# Editing a nanobody against an L7Ae-family protein

A glutamate in a surface loop sits at the heart of this site, touched by two of the starting nanobody's binding loops. It belongs to the target, a ribosomal protein of the L7Ae/L30e/S12e/Gadd45 family from the Terrabacteria group. Every structure and binding outcome here is computed, not measured.

Target: MLKPLGIANSARKLVSGTDFVVDAIRSNKAKLVFLANDASDNTKKKVRDKASFYGVEIIEDFDTNSLSKEIGKKNIKAIAIIDQGFANMFKK

Starting nanobody: QVQLVESGGGLVQAGDSLRLSCAASGRTSSLRAMAWFRQAPGKEREFVAAITLNLGRTYYADSVRGRFTISKDNAKNTVNLRMNSLKSEDTAIYYCAATTKAYFSGVGEPDFYDYWGQGTQVTVSS

In silico complex, binder last:
């Protein structure tokens, strides 16, 4: 289910890391956010509050290891897709 | 503020289909998901279905999965519930609800929702 995320990463259509994700939300670049379900309460609050305020949907179905592995990194708690086309791949 | 108005309720026979609609008005740009709950006499309000307004991801209670379909109409700020194969145990007041949260781990809980409609009665006779 995460394969489109790896493709978006290869195409340079996402940002990763909590602070970069928050910045993308505030600048209207983030189209969809992934937030690790095992992130700390403080991290969840930070991302959830900004995403709710700016109207960016969050997917919380995956843990840190799953998100990080898919984009070839470690300890990634948050990812923002910045391309609407890739974000649309997660529609049902 | 946001107002939610349900429509489409009524009396039907078991096995029939019915379509509920919920129209949102007011400051709707803050809404992130909409849901249907239902409450039978003497029971607590229970989750039926929800849909996210951006990506259209859907969530269903096990008791209605495969029989009910939630959908949205982006142009009209409406959410619909198509109810097929109705049973007498589906008899309830159906409530529309909406949340401003962009995350949906609590989608099945009434406290997750910020706005509620007045409800519409669905009665399924045997």
């Amino acid at each position: 289910m995460l394969k489109p995320l790896g493709i978006a990463n290869s195409a340079r259509k996402l940002v990763s890391g909590t602070d970069f994700v928050v910045d993308a939300i505030r600048s209207n670049k983030a189209k969809l956010v992934f937030l690790a379900n095992d992130a700390s309460d403080n991290t969840k609050k930070k991302v959830r509050d900004k995403a709710s305020f700016y109207g960016v949907e969050i997917i919380e179905d995956f843990d840190t290891n799953s998100l990080s592995k898919e984009i070839g990194k470690k300890n990634i708690k948050a990812i923002a897709i910045i391309d609407q086309g890739f974000a649309n791949m997660f529609k049902k | 503020q946001v107002q939610l108005v349900e429509s489409g309720g009524g009396l039907v026979q078991a096995g029939d289909s019915l379509r509920l609609s919920c129209a949102a008005s007011g400051r709707t740009s803050s809404l992130r998901a909409m849901a249907w709950f239902r409450q039978a006499p003497g029971k607590e309000r229970e989750f039926v279905a929800a849909i996210t307004l951006n990506l259209g991801r859907t969530y269903y209670a096990d008791s209605v999965r495969g029989r009910f379909t939630i959908s949205k109409d982006n142009a009209k700020n409406t959410v619909n519930l198509r109810m097929n194969s109705l049973k007498s145990e589906d008899t309830a007041i159906y409530y529309c609800a909406a949340t401003t949260k962009a995350y949906f781990s609590g989608v099945g809980e009434p406290d997750f929702y910020d706005y509620w409609g007045q409800g519409t009665q669905v009665t399924v006779s045997s």

Numbering runs sequentially along each chain rather than following an antibody scheme. The glutamate is target Glu57, and the binder approaches the site with its CDR1, CDR2 and CDR3 loops. Each trial edits the template, meaning the best design so far.

## Trial 1

Could p.Gly56Ala + p.Arg57Ser + p.Ala102Gln tighten the binder's hold? In CDR2, Gly56 grazes target Lys92 and Arg57 forms a salt bridge with target Asp61. CDR3's Ala102 nestles against target Ala51 and Ser52, its backbone hydrogen-bonding to Ser52 and Ile58.

Prediction: No, a far looser hold.

No reliable pose emerges. Serine cannot keep the salt bridge, and glutamine may crowd alanine's niche.

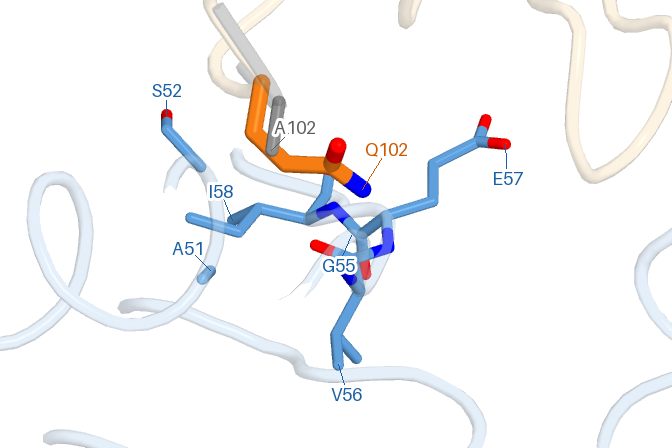
p.Ala102Gln overlaid on the template's pose near target Ala51, Ser52 and Ile58, with the old side chain gray, the new one orange and target residues blue. The close-ups each come from a single predicted structure, whose polar contacts are dashed; the description keeps to bonds found in a majority of the models.

## Trial 2

With p.Leu55Asp + p.Phe104Tyr + p.Ser105Asp, would the binder hold more firmly? CDR2's Leu55 lies against target Leu32, Glu57 and Lys91. In CDR3, Phe104 rests on target Glu57, while Ser105 brushes Arg48 and Glu60.

Prediction: No, far less firmly.

The binder's placement becomes uncertain. The new aspartates may be repelled by target Glu57 and Glu60.

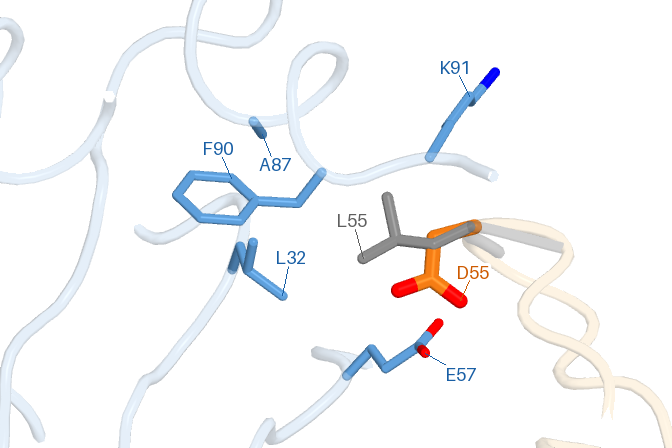
p.Leu55Asp overlaid on the template's pose near target Leu32, Glu57 and Lys91.

## Trial 3

Does p.Lys101Arg + p.Ala102Gln make a stronger or weaker binder? CDR3's Lys101 only skims target Ser52, which Ala102 sits against.

Prediction: Much weaker.

Again there is no dependable pose. Lysine to arginine keeps the charge, so suspicion falls on glutamine's bulk, though it is never tested alone.

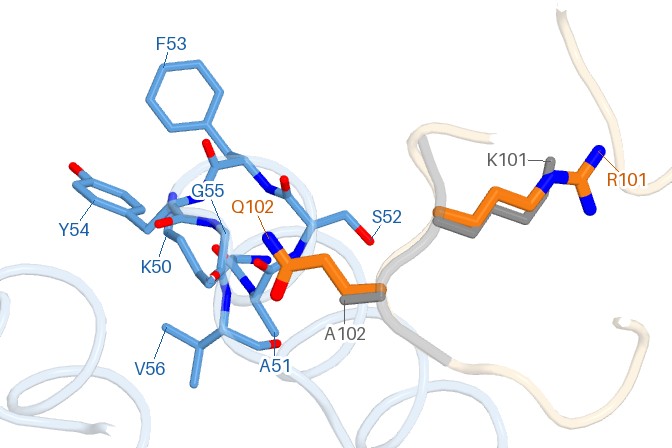
p.Lys101Arg + p.Ala102Gln overlaid on the template's pose near target Ala51, Ser52 and Phe53.

## Trial 4

Does binding survive p.Leu55Val + p.Ala102Glu intact? Leu55 covers target Leu32, and Ala102 fits beside target Ala51.

Prediction: No, it weakens sharply.

The complex finds no convincing arrangement. Valine may fall short of Leu32, and glutamate may force charge into a tight space.

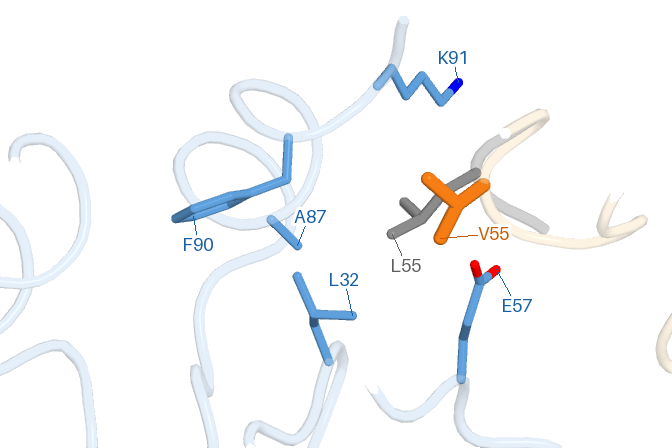
p.Leu55Val overlaid on the template's pose near target Leu32, Glu57 and Lys91.

## Trial 5

Is p.Phe104Ser a gain, a loss or neutral for binding? Phe104's ring leans on target Glu57.

Prediction: Gain.

Ser104 just brushes target Ile58, but its neighbor Ser105 gains a hydrogen bond to target Glu60. Removing a greasy ring from beside a carboxylate may let CDR3 settle better. This becomes the template.

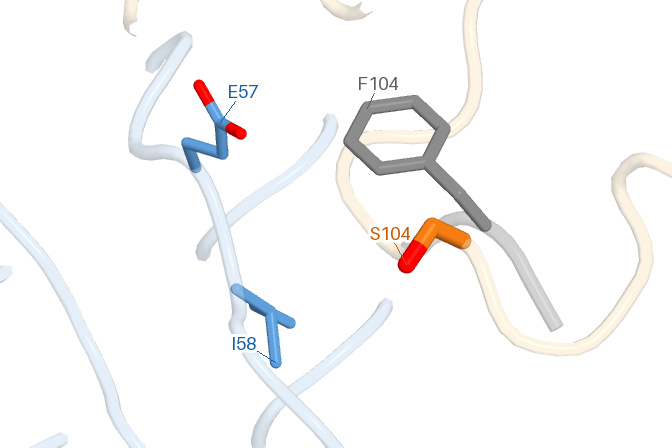
p.Phe104Ser beside target Glu57 and Ile58.

## Trial 6

Could p.Asn54Ser + p.Val107Ile tighten the hold? CDR2's Asn54 sits against target Glu57, while CDR3's Val107 has no lasting target contact.

Prediction: Yes, a tighter hold.

Ser54 still meets Glu57, and Ile107 stays off the target. CDR1's Arg32, already bonded to target Ser52's backbone, adds a hydrogen bond to Phe53's. Either edit might subtly reseat the loops, and both carry forward.

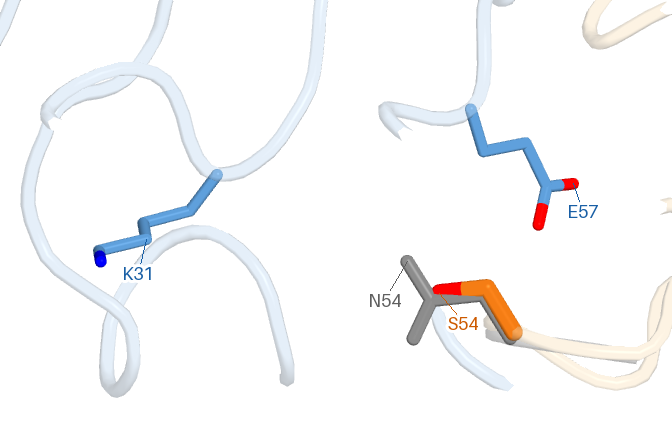
p.Asn54Ser beside target Lys31 and Glu57.

## Trial 7

With p.Ser54His, would the binder hold more firmly? Ser54 touches target Glu57.

Prediction: No, less firmly.

His54 touches the same residue, so the contacts leave the drop unexplained. Its ring may simply fit less comfortably.

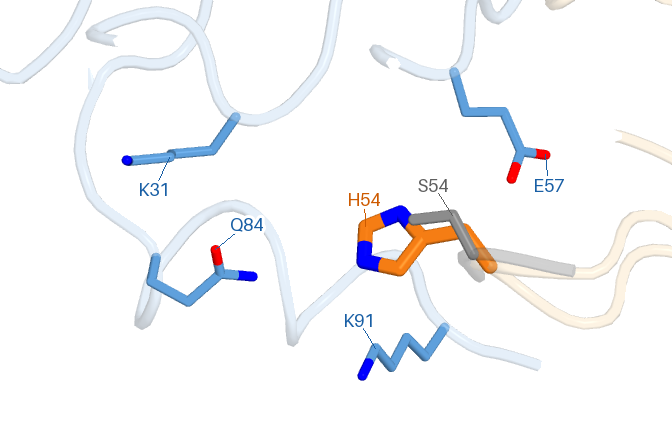
p.Ser54His beside target Lys31, Glu57, Gln84 and Lys91.

## Trial 8

Does p.Leu55Tyr make a stronger or weaker binder? Leu55 contacts target Leu32, Glu57 and Lys91, and its backbone hydrogen-bonds to Glu57.

Prediction: Neither, comparable to before.

Tyr55 keeps all that, reaches target Ala87, and hydrogen-bonds to Gln84 and the backbones of Lys31 and Lys92. Burying polar groups costs their bonds to water, which may offset the additions. The template keeps leucine.

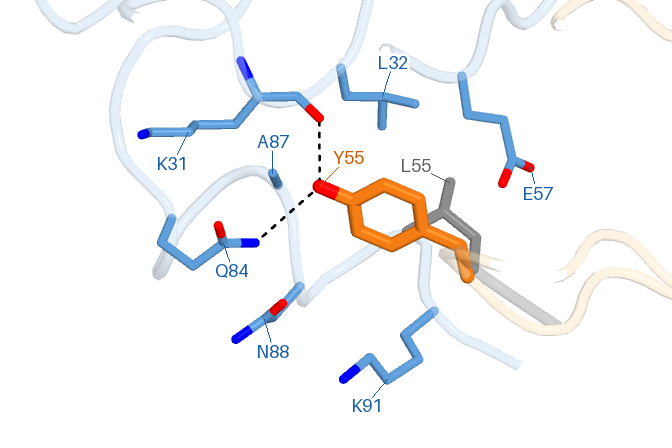
p.Leu55Tyr among target Lys31, Leu32, Gln84 and Ala87.

## Trial 9

Does binding survive p.Leu55Tyr + p.Gly108Ser intact? Leu55 occupies the patch around target Leu32, and CDR3's Gly108 makes no persistent target contact.

Prediction: Yes, intact and about the same.

Tyr55 rebuilds its network and also leans on target Lys31. Ser108 stays clear of the target, apparently adding nothing. Neither edit is kept.

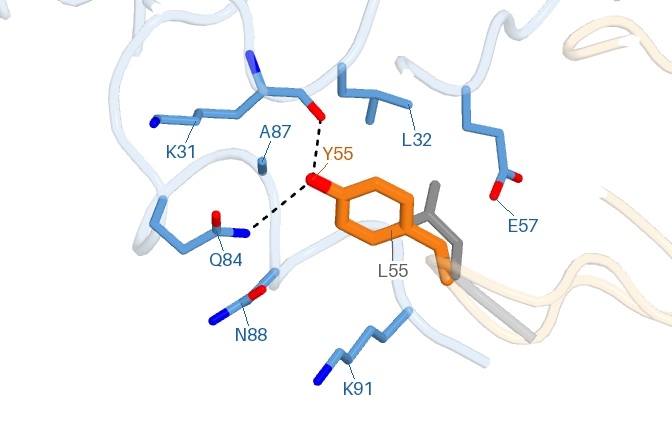
p.Leu55Tyr among target Lys31, Leu32, Glu57 and Lys91.

## Trial 10

Is p.Thr52Ser + p.Ser54Arg + p.Ser104Phe a gain, a loss or neutral? CDR2's Thr52 presses against target Glu57 and hydrogen-bonds to it. Ser54 also touches Glu57, while Ser104 has no stable contact.

Prediction: A large loss.

Binder Ser52 keeps the hydrogen bond but loses the packing. Arg54 bonds to target Gly55's backbone instead of pairing with Glu57. Phe104 returns to Glu57, undoing a favorable edit. All three may contribute.

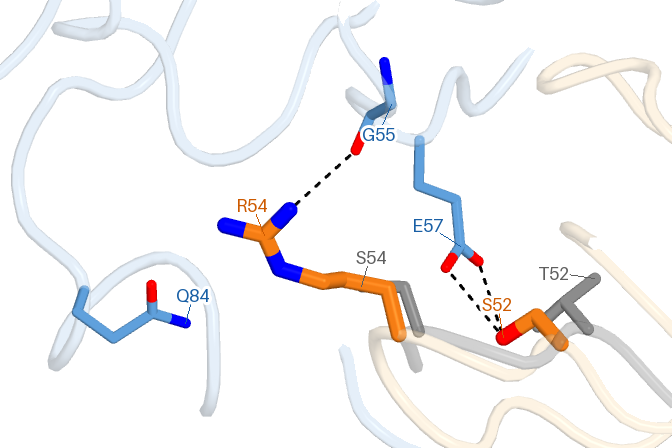
p.Thr52Ser + p.Ser54Arg beside target Gly55, Glu57 and Gln84.

## Trial 11

Could p.Leu55Lys tighten the hold? Leu55 lies across target Leu32, Glu57 and Lys91.

Prediction: No, a far looser hold.

Lys55 keeps the Leu32 and Glu57 contacts but loses Lys91 and forms no salt bridge. A positive charge probably suits this partly greasy, lysine-flanked patch poorly.

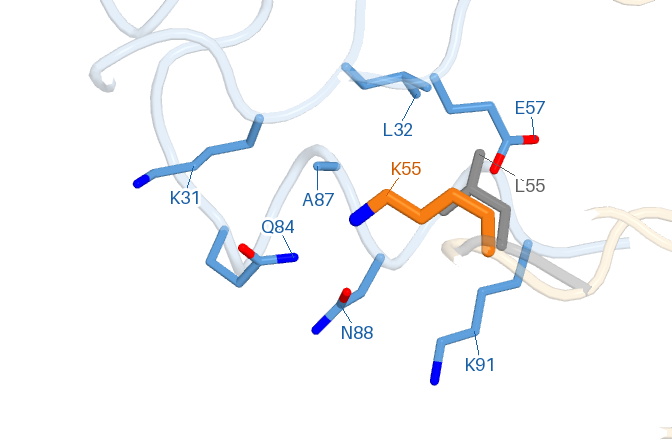
p.Leu55Lys among target Lys31, Leu32, Glu57 and Lys91.

## Trial 12

With p.Ser29Phe + p.Gly56Glu, would the binder hold more firmly? CDR1's Ser29 has no regular target contact, and Gly56 grazes target Lys92.

Prediction: No, about as firmly as before.

Phe29 finds no partner, and Glu56 only skims Lys92. Opposite charges are close but unpaired, which may explain the tie. The template stands.

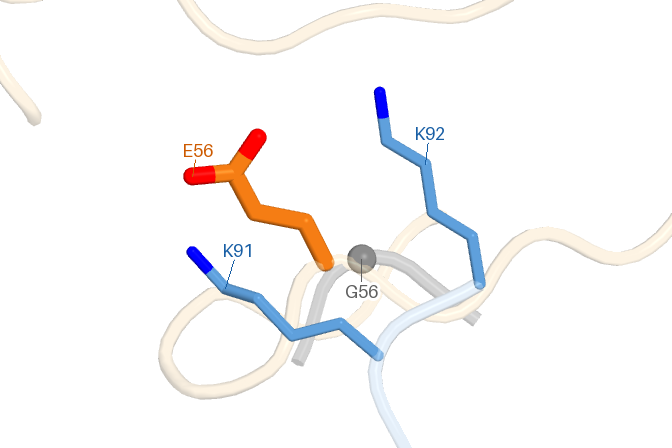
p.Gly56Glu beside target Lys91 and Lys92.

## Trial 13

Does p.Ser54Leu + p.Leu55Ser make a stronger or weaker binder? Both positions touch target Glu57, and Leu55 also reaches Leu32 and Lys91.

Prediction: Much weaker.

The swap leaves no trustworthy pose. It probably strips cover from target Leu32 while adding bulk where histidine was already unwelcome.

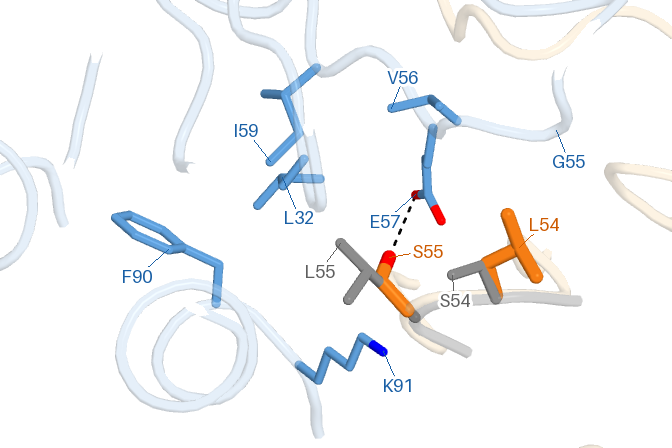
p.Ser54Leu + p.Leu55Ser near target Leu32, Glu57 and Lys91.

## Trial 14

Does binding survive p.Leu55Arg + p.Thr58Tyr + p.Ala102Tyr intact? Leu55 rests on target Leu32, CDR2's Thr58 brushes target Lys92, and Ala102 tucks against target Ala51 and Ser52.

Prediction: No, it weakens greatly.

No clear binding mode remains. Arg55 may share lysine's charge problem, and Tyr102 may be too large.

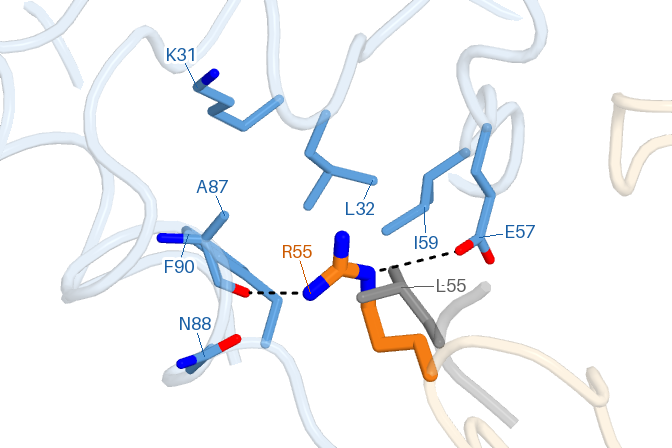
p.Leu55Arg near target Lys31, Leu32 and Glu57.

## Trial 15

Is p.Leu55Tyr + p.Gly56Glu + p.Tyr59Met a gain, a loss or neutral? Leu55 sits on the target's Leu32 patch, Gly56 grazes target Lys92, and CDR2's Tyr59 has no consistent contact.

Prediction: Gain.

Tyr55 makes its hydrogen bonds, and Glu56 now lies against target Lys91 in a salt bridge. Binder Arg57 gains a salt bridge to target Glu57. Tyrosine may position Glu56, since neither helped in earlier, separate trials, although Met59 could matter without touching the target. All three carry forward.

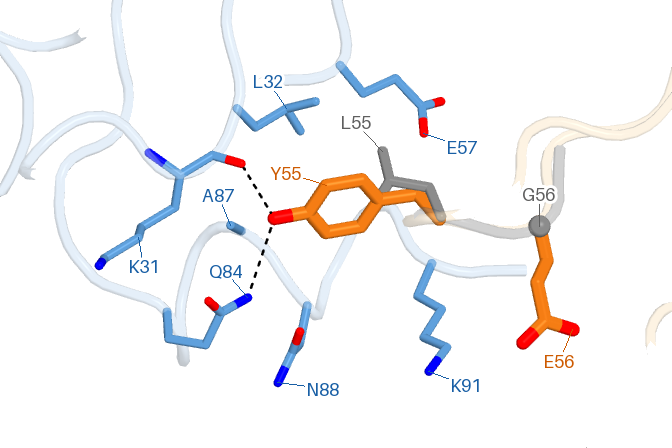
p.Leu55Tyr + p.Gly56Glu among target Lys31, Leu32, Gln84 and Lys91.

## Trial 16

Could p.Ser54Asp + p.Ala102Arg + p.Tyr103Asn tighten the hold? Ser54 now lightly touches target Gly55, Glu57 and Lys91. Ala102 adjoins target Ala51 and Ser52, and CDR3's Tyr103 lies against target Arg48 and Ile58.

Prediction: No, a far looser hold.

The pose is unresolved. Likely causes include acid beside acid at 54, crowding at 102 and lost aromatic packing at 103.

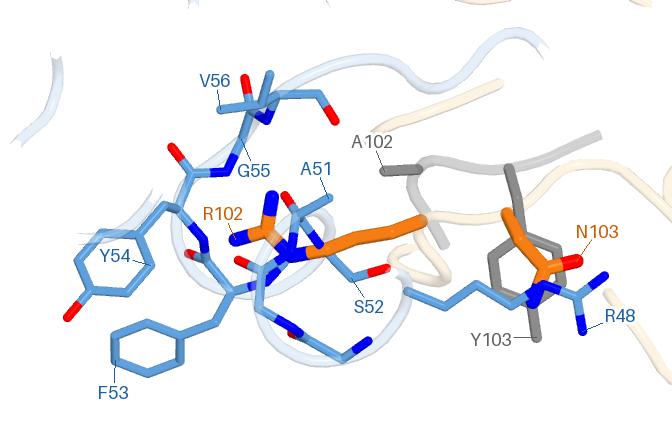
p.Ala102Arg + p.Tyr103Asn overlaid on the template's pose near target Arg48, Ala51 and Ser52.

## Trial 17

With p.Tyr55Leu + p.Ala102Ser, would the binder hold more firmly? Tyr55 bonds to target Lys31, Glu57, Gln84 and Lys92, while Ala102 fits against target Ala51 and Ser52.

Prediction: No, less firmly.

Ser102 keeps alanine's contacts and adds hydrogen bonds to the backbones of target Ala51 and Val56. Leu55, however, gives up tyrosine's extra contacts, and Glu56 loses its salt bridge. This fits the idea that 55 and 56 cooperate, though serine's own effect is not isolated.

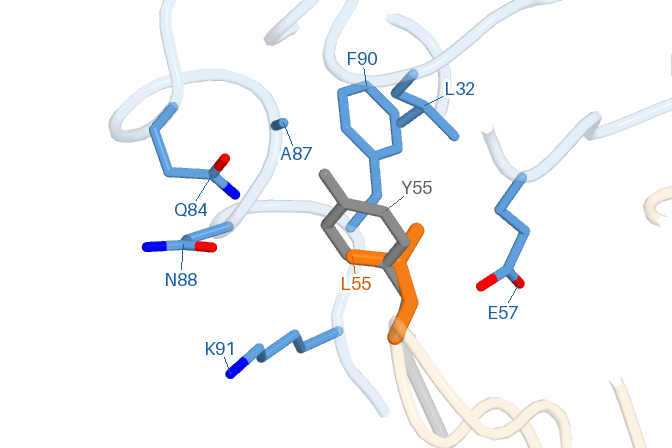
p.Tyr55Leu among target Leu32, Gln84, Ala87 and Lys91.

## What the target favors

The best design comes from trial 15 and is predicted to bind far better than the start, with a confidently modelled interface. It carries p.Asn54Ser + p.Leu55Tyr + p.Gly56Glu + p.Tyr59Met + p.Phe104Ser + p.Val107Ile.

Final nanobody: QVQLVESGGGLVQAGDSLRLSCAASGRTSSLRAMAWFRQAPGKEREFVAAITLSYERTMYADSVRGRFTISKDNAKNTVNLRMNSLKSEDTAIYYCAATTKAYSSGIGEPDFYDYWGQGTQVTVSS

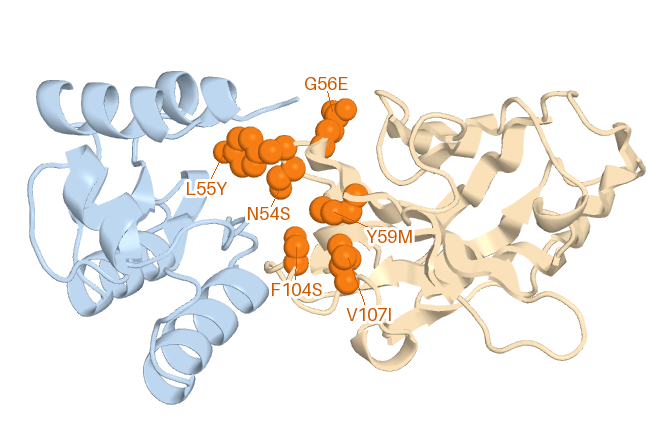
The final complex, with the target pale blue, the binder pale orange and the changed side chains as orange spheres.

In CDR2, the predictions favor a bulky, uncharged residue at 55 over target Leu32, ideally tyrosine beside a Glu56 that pairs with target Lys91. Binder Thr52 and Arg57 supply a hydrogen bond and a salt bridge to target Glu57, and Thr58 bonds to target Lys92. Position 54 does best with a small, neutral serine.

In CDR3, they favor a small residue at 102, whose backbone bonds to target Ser52 and Ile58, and serine over phenylalanine at 104. Tyr103 provides a ring against target Arg48 and Ile58, while Ser105 offers a hydroxyl to Arg48 and Glu60. CDR1's Arg32 holds the backbone of target Ser52 and Phe53.

The predictions argue against lysine at 55 and histidine at 54. Other charged or shortened side chains at 55, and anything larger than serine at 102, also look risky, though these were only tried alongside other edits.